Student: The target is a shikimate kinase from a marine sediment metagenome, possibly just one domain of it: MVISAFCGTGKSYLCEQSFDLKYIEFECWKYDQSEFPSNYVTDVLSRIGEVDIIFVSTNPMSLNLLIKSGVKVILIYPELQLKDEYLSRYINRCSSYDFIKTLSTYWEIWIRESMANKSCQHVVLTQGQYISDVLSQFIKESK

The starting design is an 87-residue minibinder: SREAEEARRLAQEIHDRKSALEDAALEAKRKGEAELLIEMLHVLAPIDGFEAADRNRNDLAKLKQMRDSLDQLDARIEKHVAEKAAQ

Backbone model:
Amino acid sequence: MVISAFCGTGKSYLCEQSFDLKYIEFECWKYDQSEFPSNYVTDVLSRIGEVDIIFVSTNPMSLNLLIKSGVKVILIYPELQLKDEYLSRYINRCSSYDFIKTLSTYWEIWIRESMANKSCQHVVLTQGQYISDVLSQFIKESK
Amino acid sequence: SREAEEARRLAQEIHDRKSALEDAALEAKRKGEAELLIEMLHVLAPIDGFEAADRNRNDLAKLKQMRDSLDQLDARIEKHVAEKAAQ
């Protein structure tokens, strides 16, 4: 299962819970930017089937290349109206001011980009939800 | 034109007040005042978007709306400071 999750959806919390699931997270900043996104996507492709969940970046360049490469990606993002709830999440986890301001400035643009995506399955989180609240649904429905 | 002159002056006032508000937002973050910080970000983000879009710079009606938002936020901040001082 390959998941692209919006910032603040609880990816780190899920990774810290006691689940029987194995996972890997691929972060764009760890890759040589002169070869990105090809180097990133090559690594992700090499690990498919090794774990239960692969978390990938929301970065459009890497996401689009993954999709073009035939990877089924699930987009997890919040409802558009949850901006203040997510700003509170970022503040409470002590994110930098620049990060919080960036998310405040581009919130609508980035959520609407996810909403407009026609290439992936969408999971839209409602008030108070995290990835962990919807994960069991995917496991049960994935056969 | 006179309207263009007024728009330029108001845009500069808003820019200067935005800079002061960013300093206040950093302080609110440092103090852990999350609700106040979110209210400040509500005003800051539209101003940043306006300043980034060249076609909006002479929109006097939008500039007046942003000044009104700054004035409302200043009143909110004064109330917050007064409430803290009374504790």

How does it sit?

Tutor: Two binder helices meet a mostly helical patch on the target. From helix 1, A25, L26 and K29 gather around target Y97. From helix 2, A34, L37 and I38 cover target I91, and H42 hydrogen-bonds to target D84. Binder E22 and D48 both form salt bridges with target K101. All structures and binding effects here come from computation rather than measurement.

Student: Taking that as our template, what do the swaps E22Q and A34D do?

Tutor: Predicted affinity is far lower, with no reliable binding pose. Q22 lacks the charge that paired with target K101, and D34 puts a charge where alanine met the hydrophobic target I91. Either could be responsible.

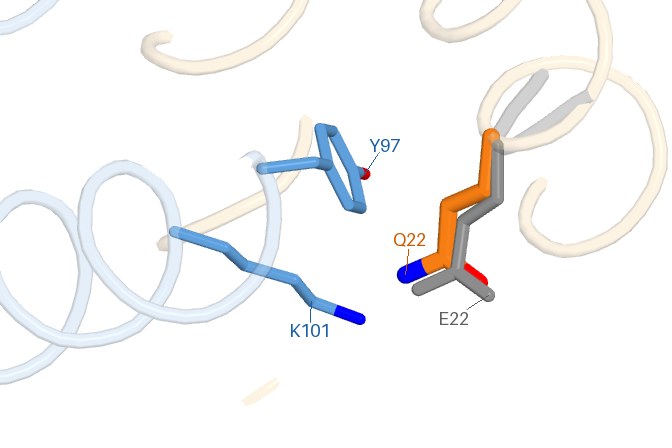
E22Q overlaid on the template's pose near target Y97 and K101, with the old side chain gray, the new one orange and target residues blue. Throughout, dashed lines are the polar contacts of just the one model drawn; the text counts only contacts that most of the models share.

Student: What about A25V alone?

Tutor: It is predicted to bind far worse, and its placement becomes uncertain. A25 lies against target Y97, so I infer there is too little room for a branched side chain. Valine also favors helices less than alanine does.

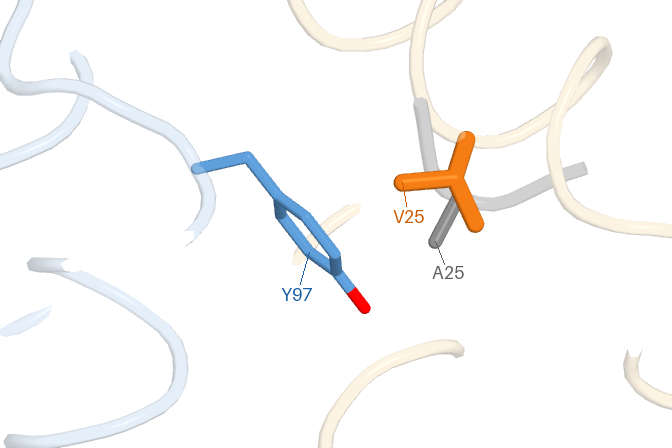
A25V beside target Y97.

Student: And H42N with D48N?

Tutor: This variant underperforms badly in silico and finds no dependable pose. The swaps alter two polar links at once, the hydrogen bond to target D84 and a salt bridge to target K101, so their effects can't be separated.

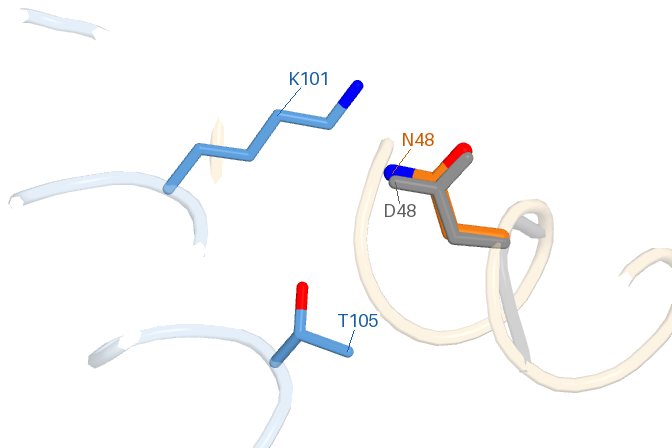
D48N overlaid on the template's pose near target K101 and T105.

Student: How do E22V and A45K fare?

Tutor: They are predicted to destabilize the complex severely, leaving its arrangement unclear. Valine cannot pair with target K101, while lysine brings bulk and positive charge where A45, on helix 2, rested against target T105. Both may hurt.

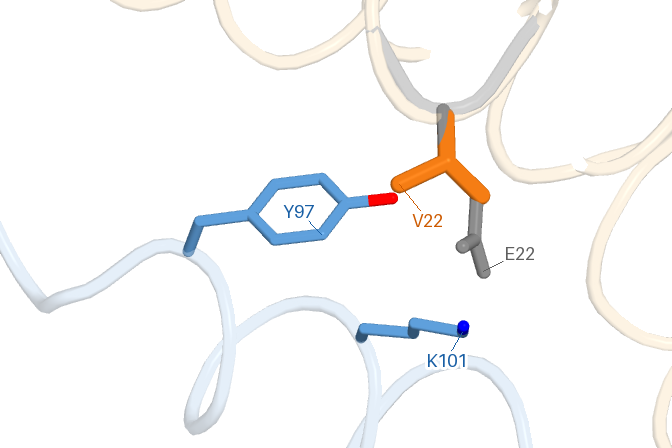
E22V overlaid on the template's pose near target Y97 and K101.

Student: E22L with A25K?

Tutor: The pair is predicted to bind much more weakly, again without a trustworthy pose. It removes the acid facing target K101 and may crowd target Y97, as I suspected for valine at 25.

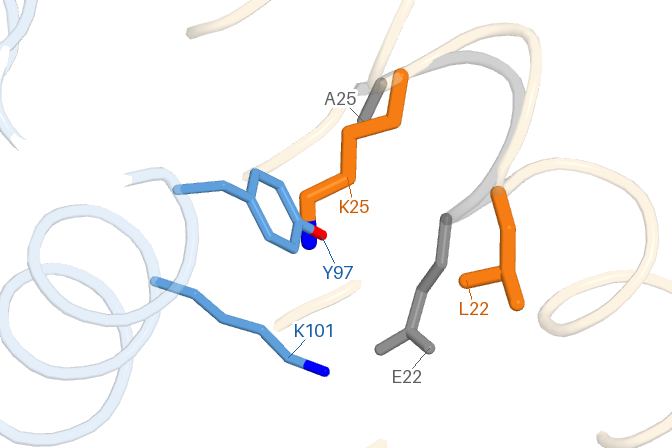
E22L and A25K overlaid on the template's pose near target Y97 and K101.

Student: What happens with L41Y?

Tutor: Predicted affinity is much lower, and the binder has no settled position. L41, on helix 2, nestles against target K101 and S104. A rigid ring with a hydroxyl probably doesn't fit that space.

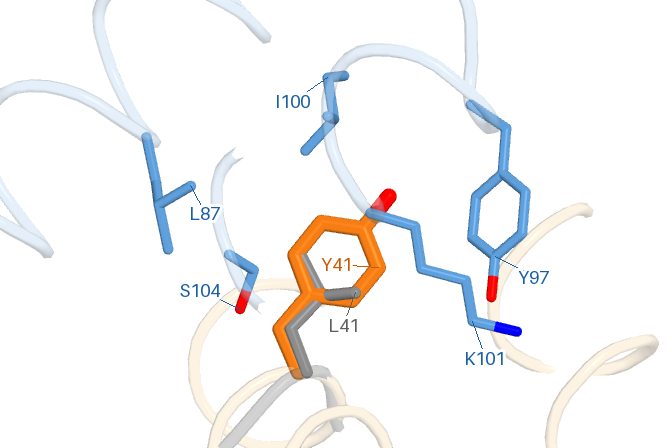
L41Y overlaid on the template's pose among target L87, Y97, I100, K101 and S104.

Student: And L26M?

Tutor: It is predicted to bind better and becomes the template. Methionine touches target Y97 as leucine did, while binder L37 now reaches Y97 and binder A45 reaches target S104. Perhaps the flexible, unbranched chain lets both helices settle closer.

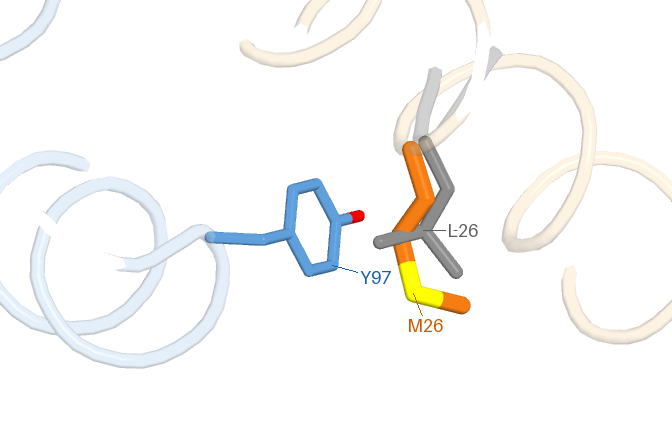
L26M beside target Y97.

Student: On that template, what does D48Q do?

Tutor: Predicted affinity is about the same, so D48 stays. Glutamine trades the salt bridge with target K101 for contact with target T105, while binder L37, I38 and L41 each lose a contact. That bridge appears dispensable.

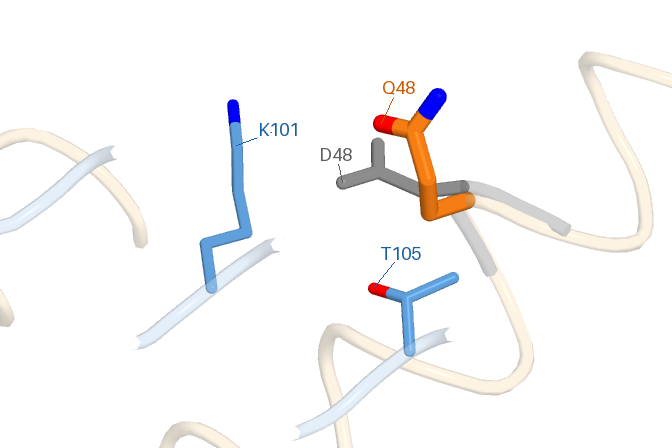
D48Q near target K101 and T105.

Student: How about E22D with A34T?

Tutor: This variant outperforms the template in silico and replaces it. The shorter D22 keeps the salt bridge to target K101, and now also touches and hydrogen-bonds to target Y97. T34 meets target I91 as alanine did. The new hydrogen bond is a plausible cause, but neither swap is tested alone.

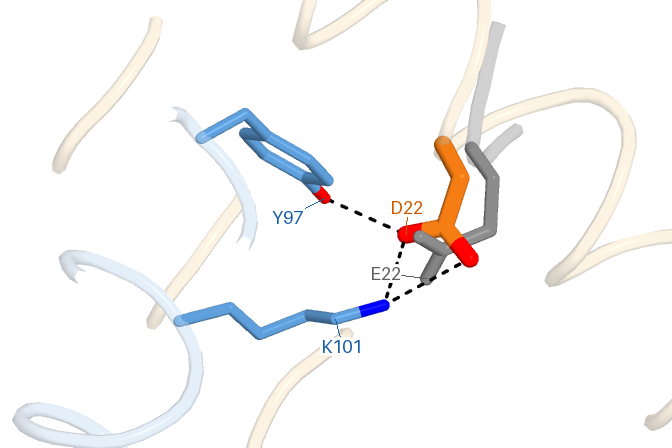
E22D near target Y97 and K101.

Student: What of D48Q together with K64H?

Tutor: It is predicted to bind about equally well, and the template stands. Q48 replaces the salt bridge with a hydrogen bond to target K101 and touches target T105. Position 64, on helix 3, makes no lasting target contact with either side chain.

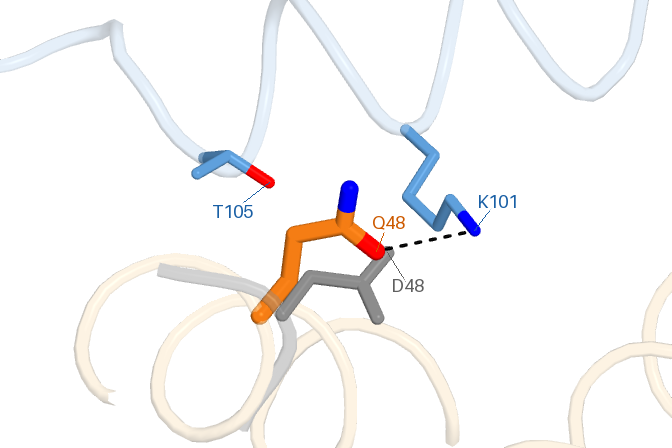
D48Q near target K101 and T105.

Student: M26Y and K29R?

Tutor: Together they are predicted to bind far more weakly. Y26 still meets target Y97. K29 hydrogen-bonded to the backbone of target S95 and lay along S96, Y97 and I100. R29 keeps that bond and adds one to the backbone of target C94, but leaves those three residues. Binder D22 also stops resting against Y97. Poorer coverage of that ring may be the cost, from either swap.

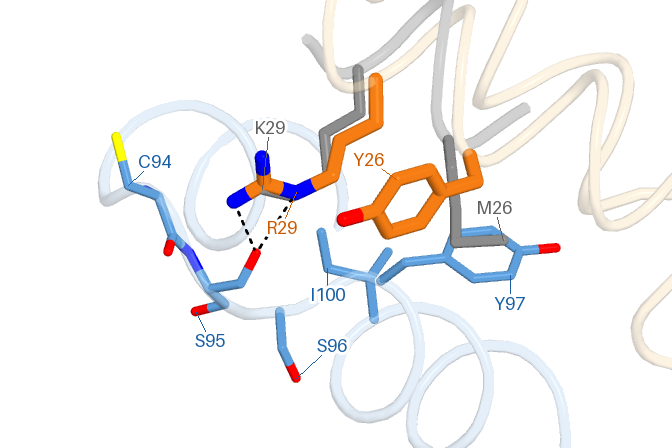
K29R and M26Y near target C94, S95, S96, Y97 and I100.

Student: What about K29L with G49L?

Tutor: They are predicted to stabilize the complex, giving a new template. L29 gives up the backbone hydrogen bond but keeps target Y97 and I100, which suit a nonpolar partner. On helix 2, G49 only grazed target T105, whereas leucine covers T105 and Y106 and favors a helix more. Elsewhere, binder L41 trades target K101 for S104, and binder D22 and L37 lose packing against Y97. The added hydrophobic coverage may outweigh those losses, though the swaps share the credit.

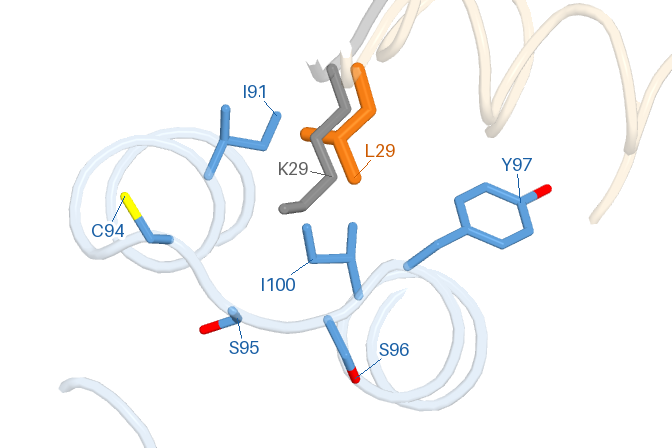
K29L near target I91, C94, S95, S96, Y97 and I100.

Student: And M26K with D48Q?

Tutor: Predicted affinity is essentially unchanged, so neither is kept. K26 still lies against target Y97, presumably using its methionine-like stem, and binder D22 again rests on that ring. Q48 exchanges its salt bridge for target T105, and binder K18 no longer sits near the like-charged target K101.

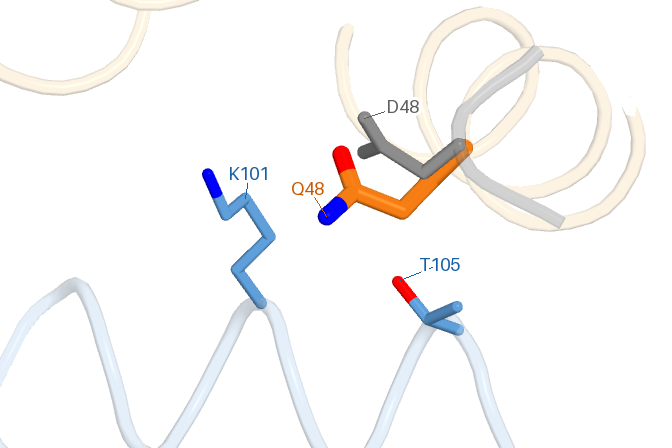
D48Q near target K101 and T105.

Student: What do D22L and H42R do?

Tutor: The variant is predicted to bind much worse, with no credible pose. Leucine can make neither of D22's polar links, to target Y97 and K101. Arginine could in principle pair with target D84, but may be too long to stand in for histidine.

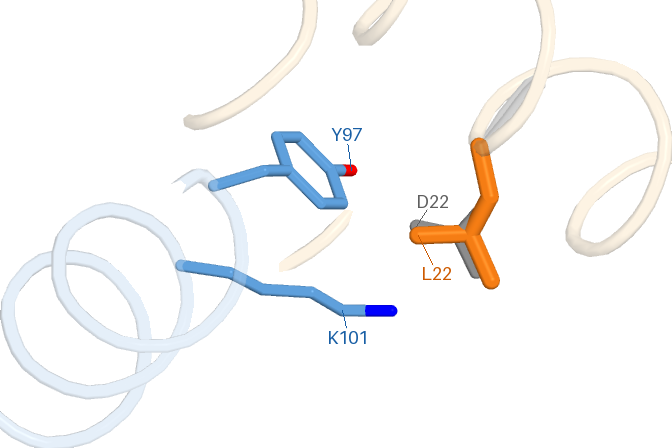
D22L overlaid on the template's pose near target Y97 and K101.

Student: And D22L with L49F?

Tutor: It underperforms heavily in silico, and its pose is uncertain too. Phenylalanine might crowd target T105 and Y106, where leucine fit. Still, every variant without an acid at 22 has fared this way, which implicates that loss, although each carries a second swap.

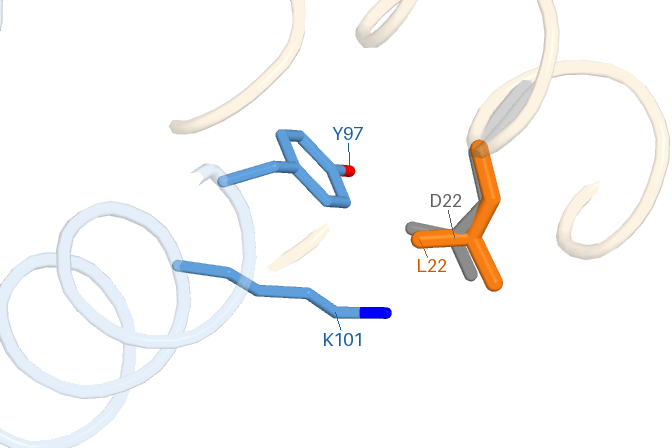
D22L overlaid on the template's pose near target Y97 and K101.

Student: How about L29F with L37F?

Tutor: Predicted affinity is lower. F29 retains target Y97 and I100, F37 extends from target I91 to both of them, and binder A45 gains target S104 and T105. However, binder D22 loses its hydrogen bond to Y97, and binder A25 loses touch with that ring. The larger side chains may disturb a fit that matters more than extra contact.

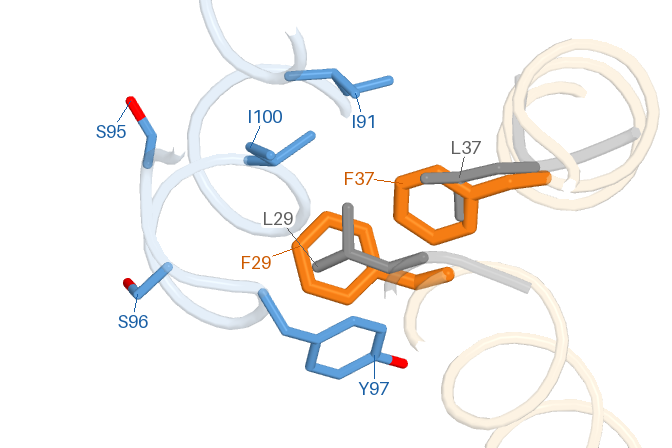
L29F and L37F near target I91, S95, S96, Y97 and I100.

Student: Which design comes out best overall?

Tutor: The template carrying E22D, L26M, K29L, A34T and G49L. It has a confidently modelled interface and is predicted to bind far better than the start: SREAEEARRLAQEIHDRKSALDDAAMEALRKGETELLIEMLHVLAPIDLFEAADRNRNDLAKLKQMRDSLDQLDARIEKHVAEKAAQ

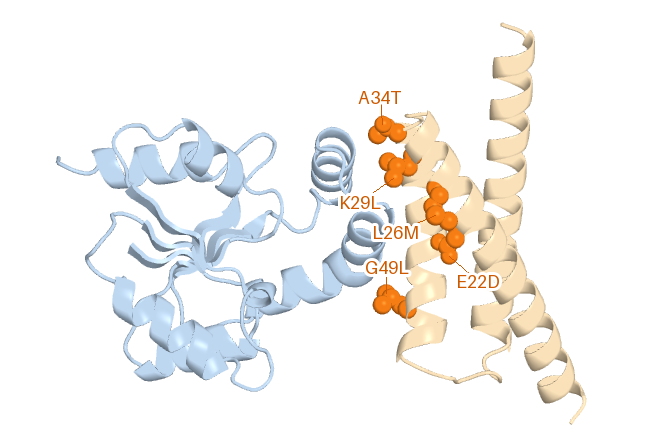
The final complex, with the target pale blue, the binder pale orange and side chains that differ from the start as orange spheres.

Student: So what does this target want from a binder?

Tutor: The predictions favor an acid at binder position 22, with aspartate reaching both target K101 and Y97. Around Y97, they favor a small alanine at 25, a flexible chain such as methionine at 26, and leucine at 29. On helix 2, the best design covers target I91 with T34, L37 and I38, sets L41 against target S104, bonds H42 to target D84, and lays L49 across target T105 and Y106. Position 48 accepts aspartate or glutamine.

The clearest things to avoid are valine at 25 and tyrosine at 41. On the evidence of paired swaps, the predictions also discourage removing the charge at 22, replacing H42, putting charges at 34 or 45, and crowding Y97 with aromatic rings.